# Side-chain changes in a minibinder against a TIGR04076 family protein

The target was a TIGR04076 family protein from a Candidatus Bathyarchaeota archaeon, or possibly one domain of it: MQQLKIRLIARVTGVKGFCRAGHKVGDEFDVSLYEDGVWSTEDRKSTRAPNMCCHLYYALFPYITVLQYNGALPWLKDKDVFHMNCPDPENCVSVEIRRIRA

The starting design was a minibinder of 78 residues: HSFPERLFEQFEKTVQLLIKSGASPEDIQDFIHDFLSELGLDVPVDPEMIKLFREDPDAFREFMEDMRPKIVKAMEQH

Modelled complex:
Amino acid sequence: MQQLKIRLIARVTGVKGFCRAGHKVGDEFDVSLYEDGVWSTEDRKSTRAPNMCCHLYYALFPYITVLQYNGALPWLKDKDVFHMNCPDPENCVSVEIRRIRA
Amino acid sequence: HSFPERLFEQFEKTVQLLIKSGASPEDIQDFIHDFLSELGLDVPVDPEMIKLFREDPDAFREFMEDMRPKIVKAMEQH
């Protein structure tokens, strides 16, 4: 049986204040936790969420995991689209996470 | 909290969220094993145990308390 591949793409939708990582609106990152159903950091370049603020990634982790493991976040209008702000109140980066099934 | 303890808290929150999300017990098992494998831990968890987590909050709590020292120790060695 062949399973659909799930990819998670983050797009920067807003930047307030100074962003240490240099994020700008329109930037996109692959934030998938695994590739082709295999969770391995050895076979991936260190480009998983490149240049993403570590505070933002930490805040995203539970939610991107639910999306990656085929779950549903019940409060979402579109179950494949998740929005989040960086928790840093002075340097706030907003992202849209889109779940893509191949 | 230290980074290892924060990572455990993220693990616990994530499993809790997966349970509430309606993810299948098999998908939740996959996450738990993937996460633990990255830490070098081999703790078998089957889908029937995961089904119990939904019905018995004490079973979930006991599992997480058992996992806490294992995850923290593994992170300190990484």

The target site comprised a helical stretch bearing Tyr58, Phe61, Pro62, Tyr63, Thr65, Val66 and Tyr69, flanked by loop residues including Trp39 and the segment from Gly71 to Trp75. In the starting design, the binder's first helix ran across this surface from target Tyr58 to Ala72, while its second helix lay against target Trp39, Phe61, Thr65 and Tyr69.

All structures and outcomes described here were computed, and none was measured in an assay. Each candidate was made from the best design so far, termed the current lead, and compared with it.

## Q10L

With Q10L, the binder was predicted to hold the target more firmly. Gln10, in the binder's first helix, had hydrogen-bonded to the backbone of target Tyr58 and rested against Tyr58 and Pro62. Leucine gave up the bond but kept both neighbours and reached target Phe61, suggesting that nonpolar packing mattered more among these rings. The change was carried forward.

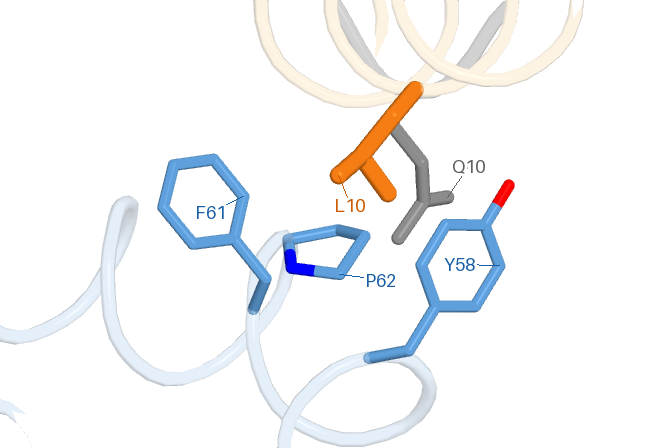
Q10L beside target Tyr58, Phe61 and Pro62, with the old side chain in gray, the new one in orange and target residues in blue. Each close-up shows one of several predicted models, with close polar atoms joined by dashes; the text follows the consensus of the predictions, so the two can differ.

## R6I+L17M+S21T

Once R6I+L17M+S21T was introduced, the design became a far weaker binder in the prediction. All three positions lay in the binder's first helix: Arg6 had bonded to target Tyr58, Leu17 had covered target Pro62, Tyr63, Val66 and Leu73, and Ser21 had shared a backbone hydrogen bond with target Ala72. The candidate could not be placed reliably, no single change could be blamed, and all were discarded.

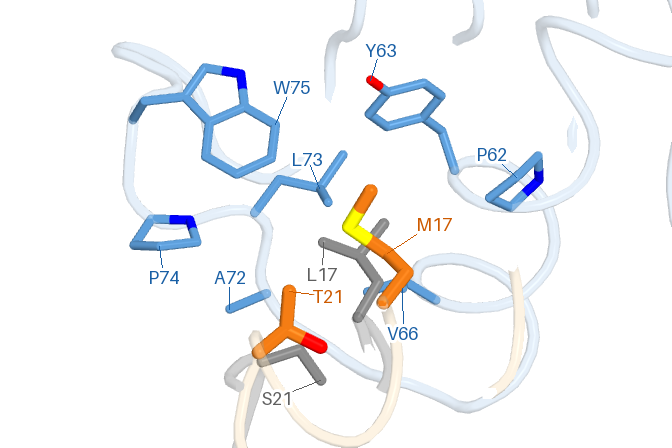
L17M and S21T near target Pro62, Tyr63, Val66 and the loop from Ala72 to Trp75.

## A23V

The loop change A23V in the binder strengthened predicted binding. Alanine had only grazed target Tyr69 and Gly71, whereas valine settled against Tyr69. Elsewhere, binder Lys13 gained a hydrogen bond to target Tyr63, although the second helix lost contacts with target Tyr69 and Trp39. The added methyl groups probably gave the Tyr69 ring a better partner, and this candidate became the current lead.

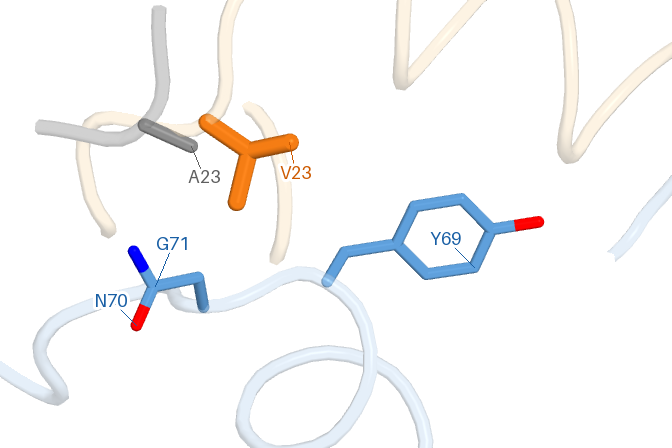
A23V beside target Tyr69, Asn70 and Gly71.

## R6M+K20L+P69V

With R6M+K20L+P69V, the modelled binder gripped the target more firmly. In its first helix, Met6 preserved arginine's packing and backbone hydrogen bond with target Tyr58, while Leu20 lay against target Pro74, which lysine had scarcely reached. Binder position 69, in the fourth helix, made no consistent target contact before or after. The nonpolar contact with proline was a plausible contributor, but the changes were not separated, and all three were retained.

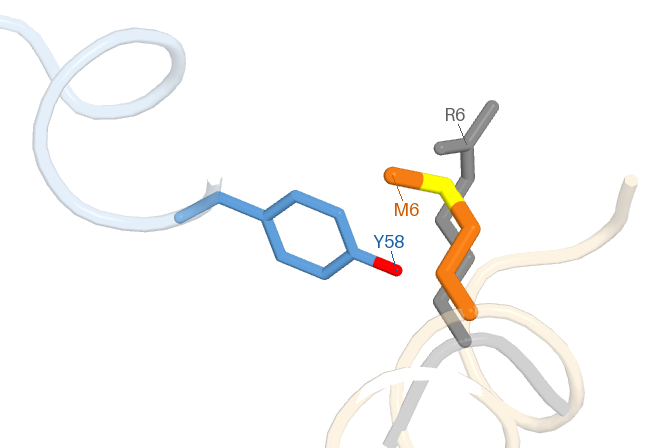
R6M beside target Tyr58.

## L18Y

Once L18Y was introduced, the design was predicted to be a much weaker binder. Leu18, in the binder's first helix, had fitted among target Thr65, Val66 and Tyr69. No dependable complex emerged with tyrosine, whose long, rigid ring may have been too large for that space. Leucine was kept.

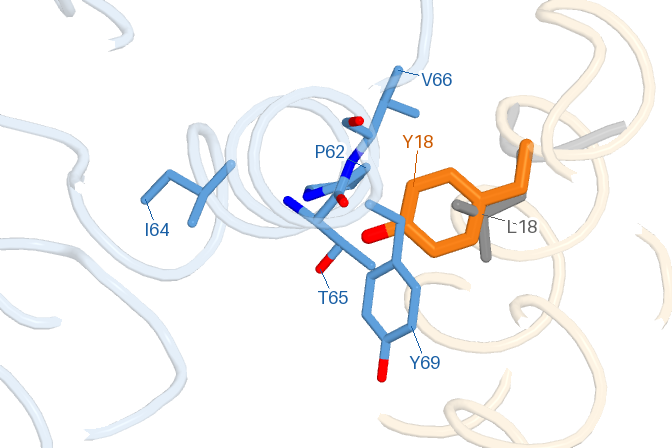
L18Y laid onto the earlier design's pose, with target Pro62, Ile64, Thr65, Val66 and Tyr69.

## T14M

The first-helix change T14M greatly weakened computed binding. Methionine kept threonine's contacts with target Pro62 and Thr65 and added Phe61. However, binder Met6 and Lys13 lost their hydrogen bonds to the target, and binder Leu10 no longer touched target Tyr58. The longer side chain may have disturbed the seating of the helix, and it was not adopted.

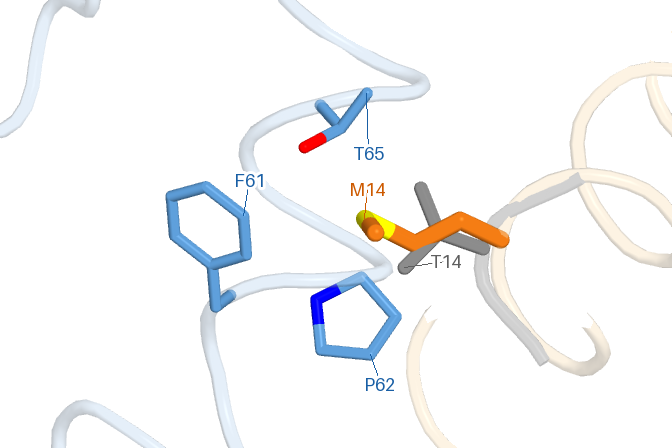
T14M with target Phe61, Pro62 and Thr65.

## L10I+L18V+F31H

With L10I+L18V+F31H, the binder was expected to hold the target far less firmly. In its first helix, Ile10 lost target Pro62, and Val18 merely brushed target Val66. In its second, His31 retained target Phe61, Thr65 and Tyr69, but offered them a more polar ring. Poorer hydrophobic packing was a likely cause, though each change's share was unknown. The current lead stood.

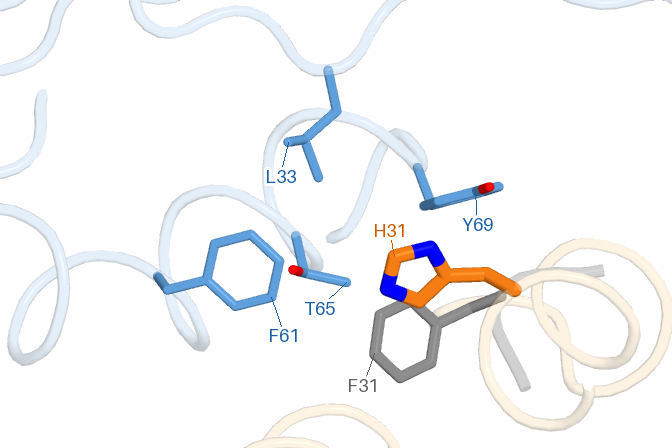
F31H among target Leu33, Phe61, Thr65 and Tyr69.

## V23P

Once V23P entered the loop, the design became a weaker predicted binder. Proline maintained the contact with target Tyr69 and added Gly71, but packing was lost between binder Ser21, Asp27 and Asp30 and target Ala72, Trp39 and Arg44, respectively. Its constrained backbone may have shifted the adjoining helices. Valine was retained.

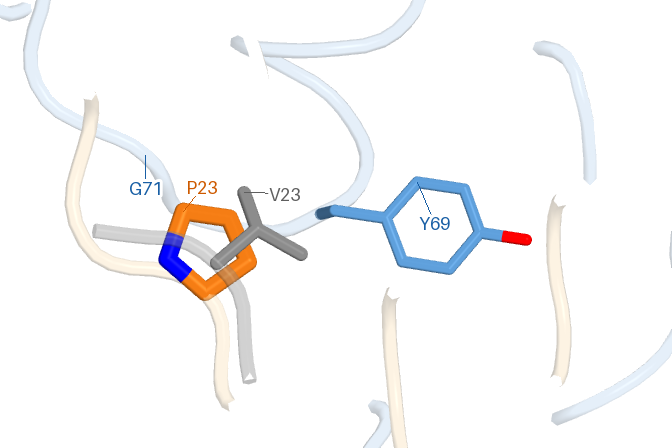
V23P beside target Tyr69 and Gly71.

## V23I+D27N+D34W

The loop and second-helix changes V23I+D27N+D34W weakened modelled binding. Binder Ile23 still met target Tyr69, while binder Asn27 lost target Trp39. Binder Asp34 had formed a salt bridge with target Arg44 and a hydrogen bond with target Tyr34; tryptophan instead spread across target Leu33, Tyr34, Arg44 and Phe61 and bonded to Ser46. This broader coverage apparently did not offset the combined losses, and the candidate was set aside.

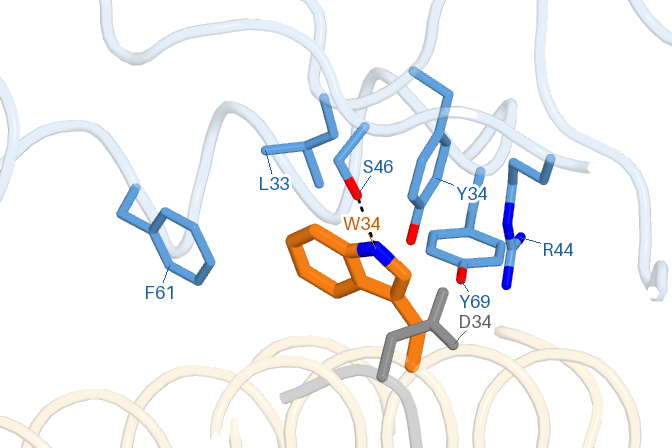
D34W with target Leu33, Tyr34, Arg44, Ser46, Phe61 and Tyr69.

## L20W

With L20W, the binder held the target less firmly in the prediction. Leucine at this first-helix position had leaned on target Pro74, whereas tryptophan found no lasting partner. A larger hydrophobic group seemed to be of little use if it could not settle against the proline, and leucine stayed.

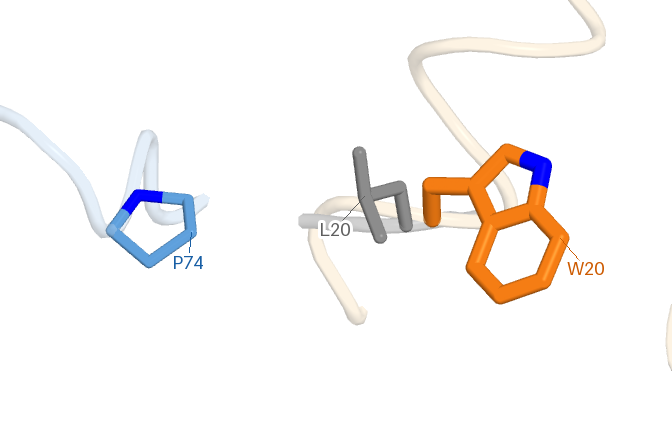
L20W near target Pro74.

## L17K

Once L17K was introduced, the design was computed to be a far weaker binder. Leu17, in the binder's first helix, had occupied a patch formed by target Pro62, Tyr63 and Trp75. The candidate's position on the target was too uncertain to interpret, but burying a charge among those rings would probably be costly. The change was rejected.

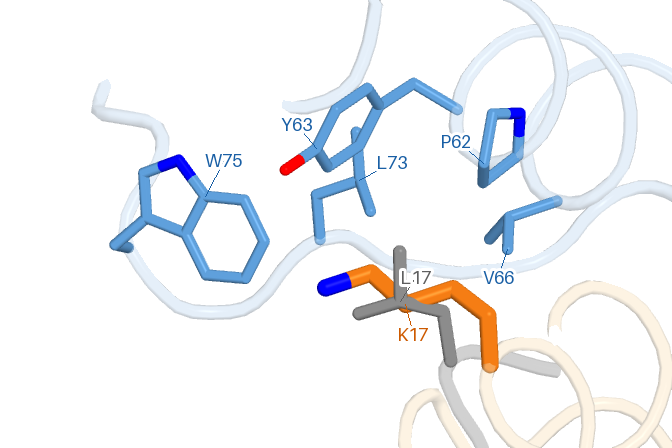
L17K with target Pro62, Tyr63, Val66, Leu73 and Trp75.

## L17V

The shortening change L17V in the binder weakened predicted binding. Valine kept target Pro62 and touched Val66 but no longer reached Tyr63 or Trp75, and binder Lys13 also lost its hold on target Tyr63. The penalty was milder than with lysine, consistent with a position needing both nonpolar character and reach. Leucine was again retained.

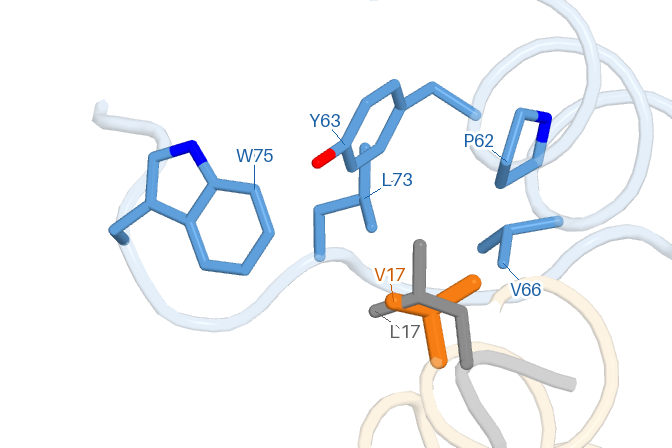
L17V with target Pro62, Tyr63, Val66, Leu73 and Trp75.

## M6L+T14M+F31W

With M6L+T14M+F31W, the binder was predicted to hold the target much less firmly. Binder Met6 had engaged target Tyr58, while binder Thr14 and Phe31 had met target Thr65 from the first and second helices. No trustworthy arrangement was obtained afterwards. Because T14M had been very damaging alone, this discarded candidate revealed little about the other two changes.

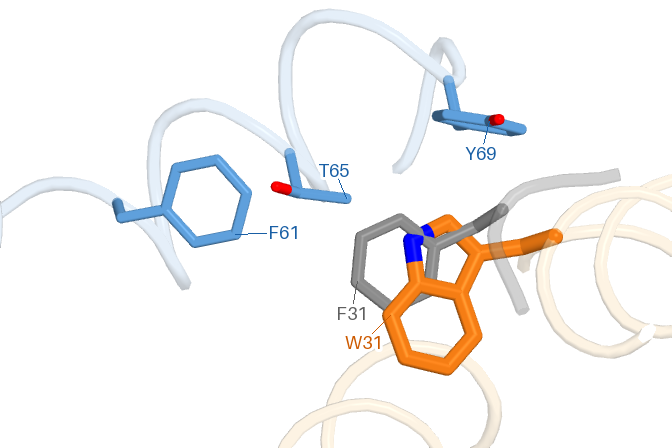
F31W beside target Phe61, Thr65 and Tyr69.

## L17A+D27S+F35Y

Once L17A+D27S+F35Y was introduced, the modelled design became a far weaker binder. Binder Ala17 lost leucine's partners and only skimmed target Val66. In the binder's second helix, Ser27 kept target Tyr69 but lost Trp39, and Tyr35 preserved the contact with target Phe61. Truncating position 17 was a likely contributor, given the valine result, although it was not isolated. None of the changes was kept.

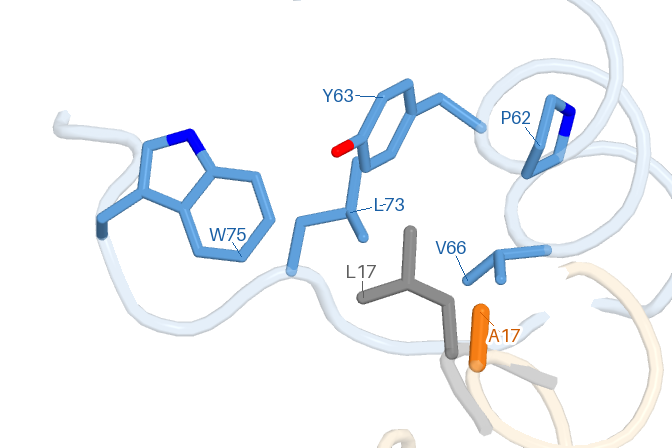
L17A with target Pro62, Tyr63, Val66, Leu73 and Trp75.

## V23T+F31D+F35W

The loop and second-helix changes V23T+F31D+F35W sharply weakened predicted binding. Binder Val23, Phe31 and Phe35 had together covered target Phe61, Thr65 and Tyr69, and without them no reliable binding geometry was found. A carboxylate facing those aromatic rings was a reasonable suspect, but the other changes could also have contributed. The current lead was unchanged.

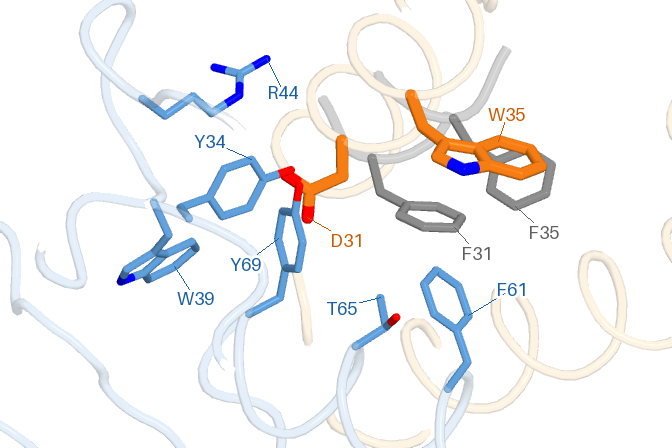
F31D and F35W laid onto the earlier design's pose, with target residues including Trp39, Phe61, Thr65 and Tyr69.

## L20Q+S21A+D27E

With L20Q+S21A+D27E, the binder was expected to hold the target less firmly. In its first helix, Gln20 lost target Pro74, and Ala21 lost target Val66 while keeping the backbone hydrogen bond to Ala72. In its second, Glu27 retained target Tyr69 but not Trp39. These losses may have added up, and the candidate was dropped.

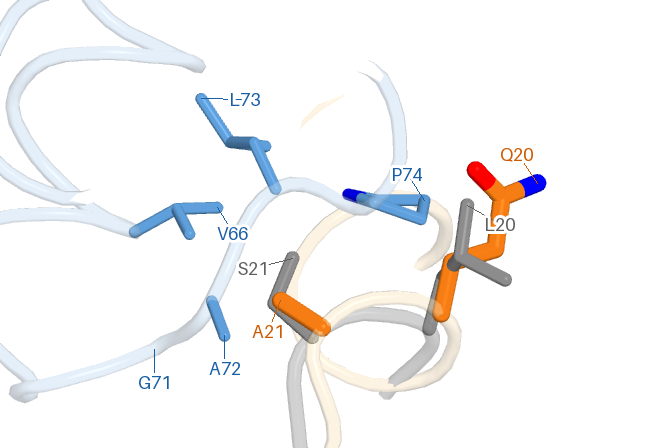
S21A and L20Q beside target Val66 and the loop from Gly71 to Pro74.

## K13H

Once K13H was introduced into the first helix, the design became a weaker predicted binder. Histidine still lay against target Pro62 and Tyr63 but lacked lysine's hydrogen bond to Tyr63. The shorter, stiffer side chain probably could not position a donor as well, and lysine was kept.

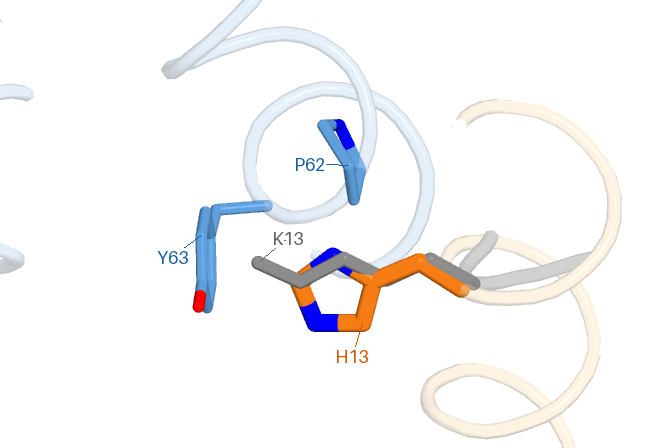
K13H beside target Pro62 and Tyr63.

## V23I

The conservative loop change V23I in the binder weakened computed binding. Isoleucine met target Tyr69 as valine had, but binder Ser21 lost its packing against target Gly71 and Ala72, along with the backbone hydrogen bond. One extra carbon may have been enough to lift the end of the helix from the target loop. The change was not adopted.

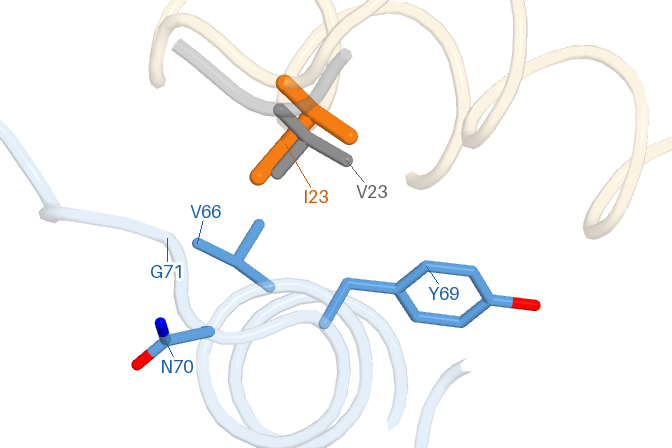
V23I with target Val66, Tyr69, Asn70 and Gly71.

## R6M+Q10L+K20L+A23V+P69V

The best design overall was the fourth candidate, which carried these five changes. It had a confidently modelled interface and was predicted to bind far better than the starting design.

Its sequence was: HSFPEMLFELFEKTVQLLILSGVSPEDIQDFIHDFLSELGLDVPVDPEMIKLFREDPDAFREFMEDMRVKIVKAMEQH

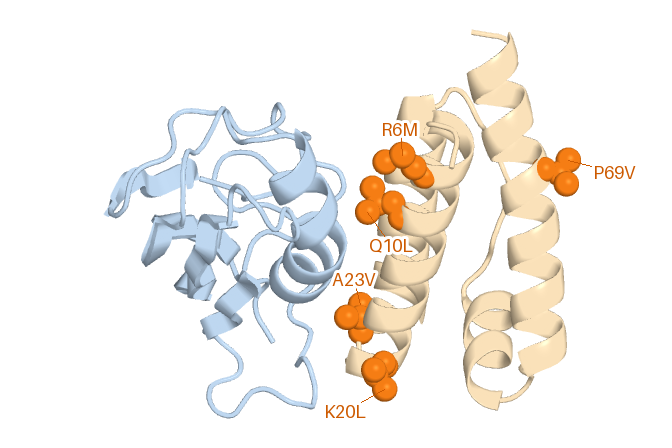
The final complex, with the target in pale blue, the binder in pale orange and side chains that differ from the start as orange spheres.

The predictions favored a first helix presenting medium-sized nonpolar side chains. Binder Leu10 covered target Tyr58, Phe61 and Pro62; binder Leu17 reached target Tyr63 and Trp75; binder Leu18 fitted against target Thr65, Val66 and Tyr69; and binder Leu20 met target Pro74. Among them, the binder was best served by a compact Thr14, a Lys13 able to bond to target Tyr63, and a Ser21 whose backbone paired with target Ala72.

In the binder's loop, valine at position 23 was preferred over alanine, proline and isoleucine. The favored second helix kept Phe31 and Phe35 against target Phe61, Asp27 against target Trp39, and Asp30 and Asp34 in salt bridges with target Arg44, although none of these binder positions was tested alone.

The predictions argued against charge or shortening at binder position 17, and against side chains larger than the favored ones at positions 14, 18, 20 and 23. They rewarded close hydrophobic fit that left the neighbouring hydrogen bonds intact, rather than added bulk.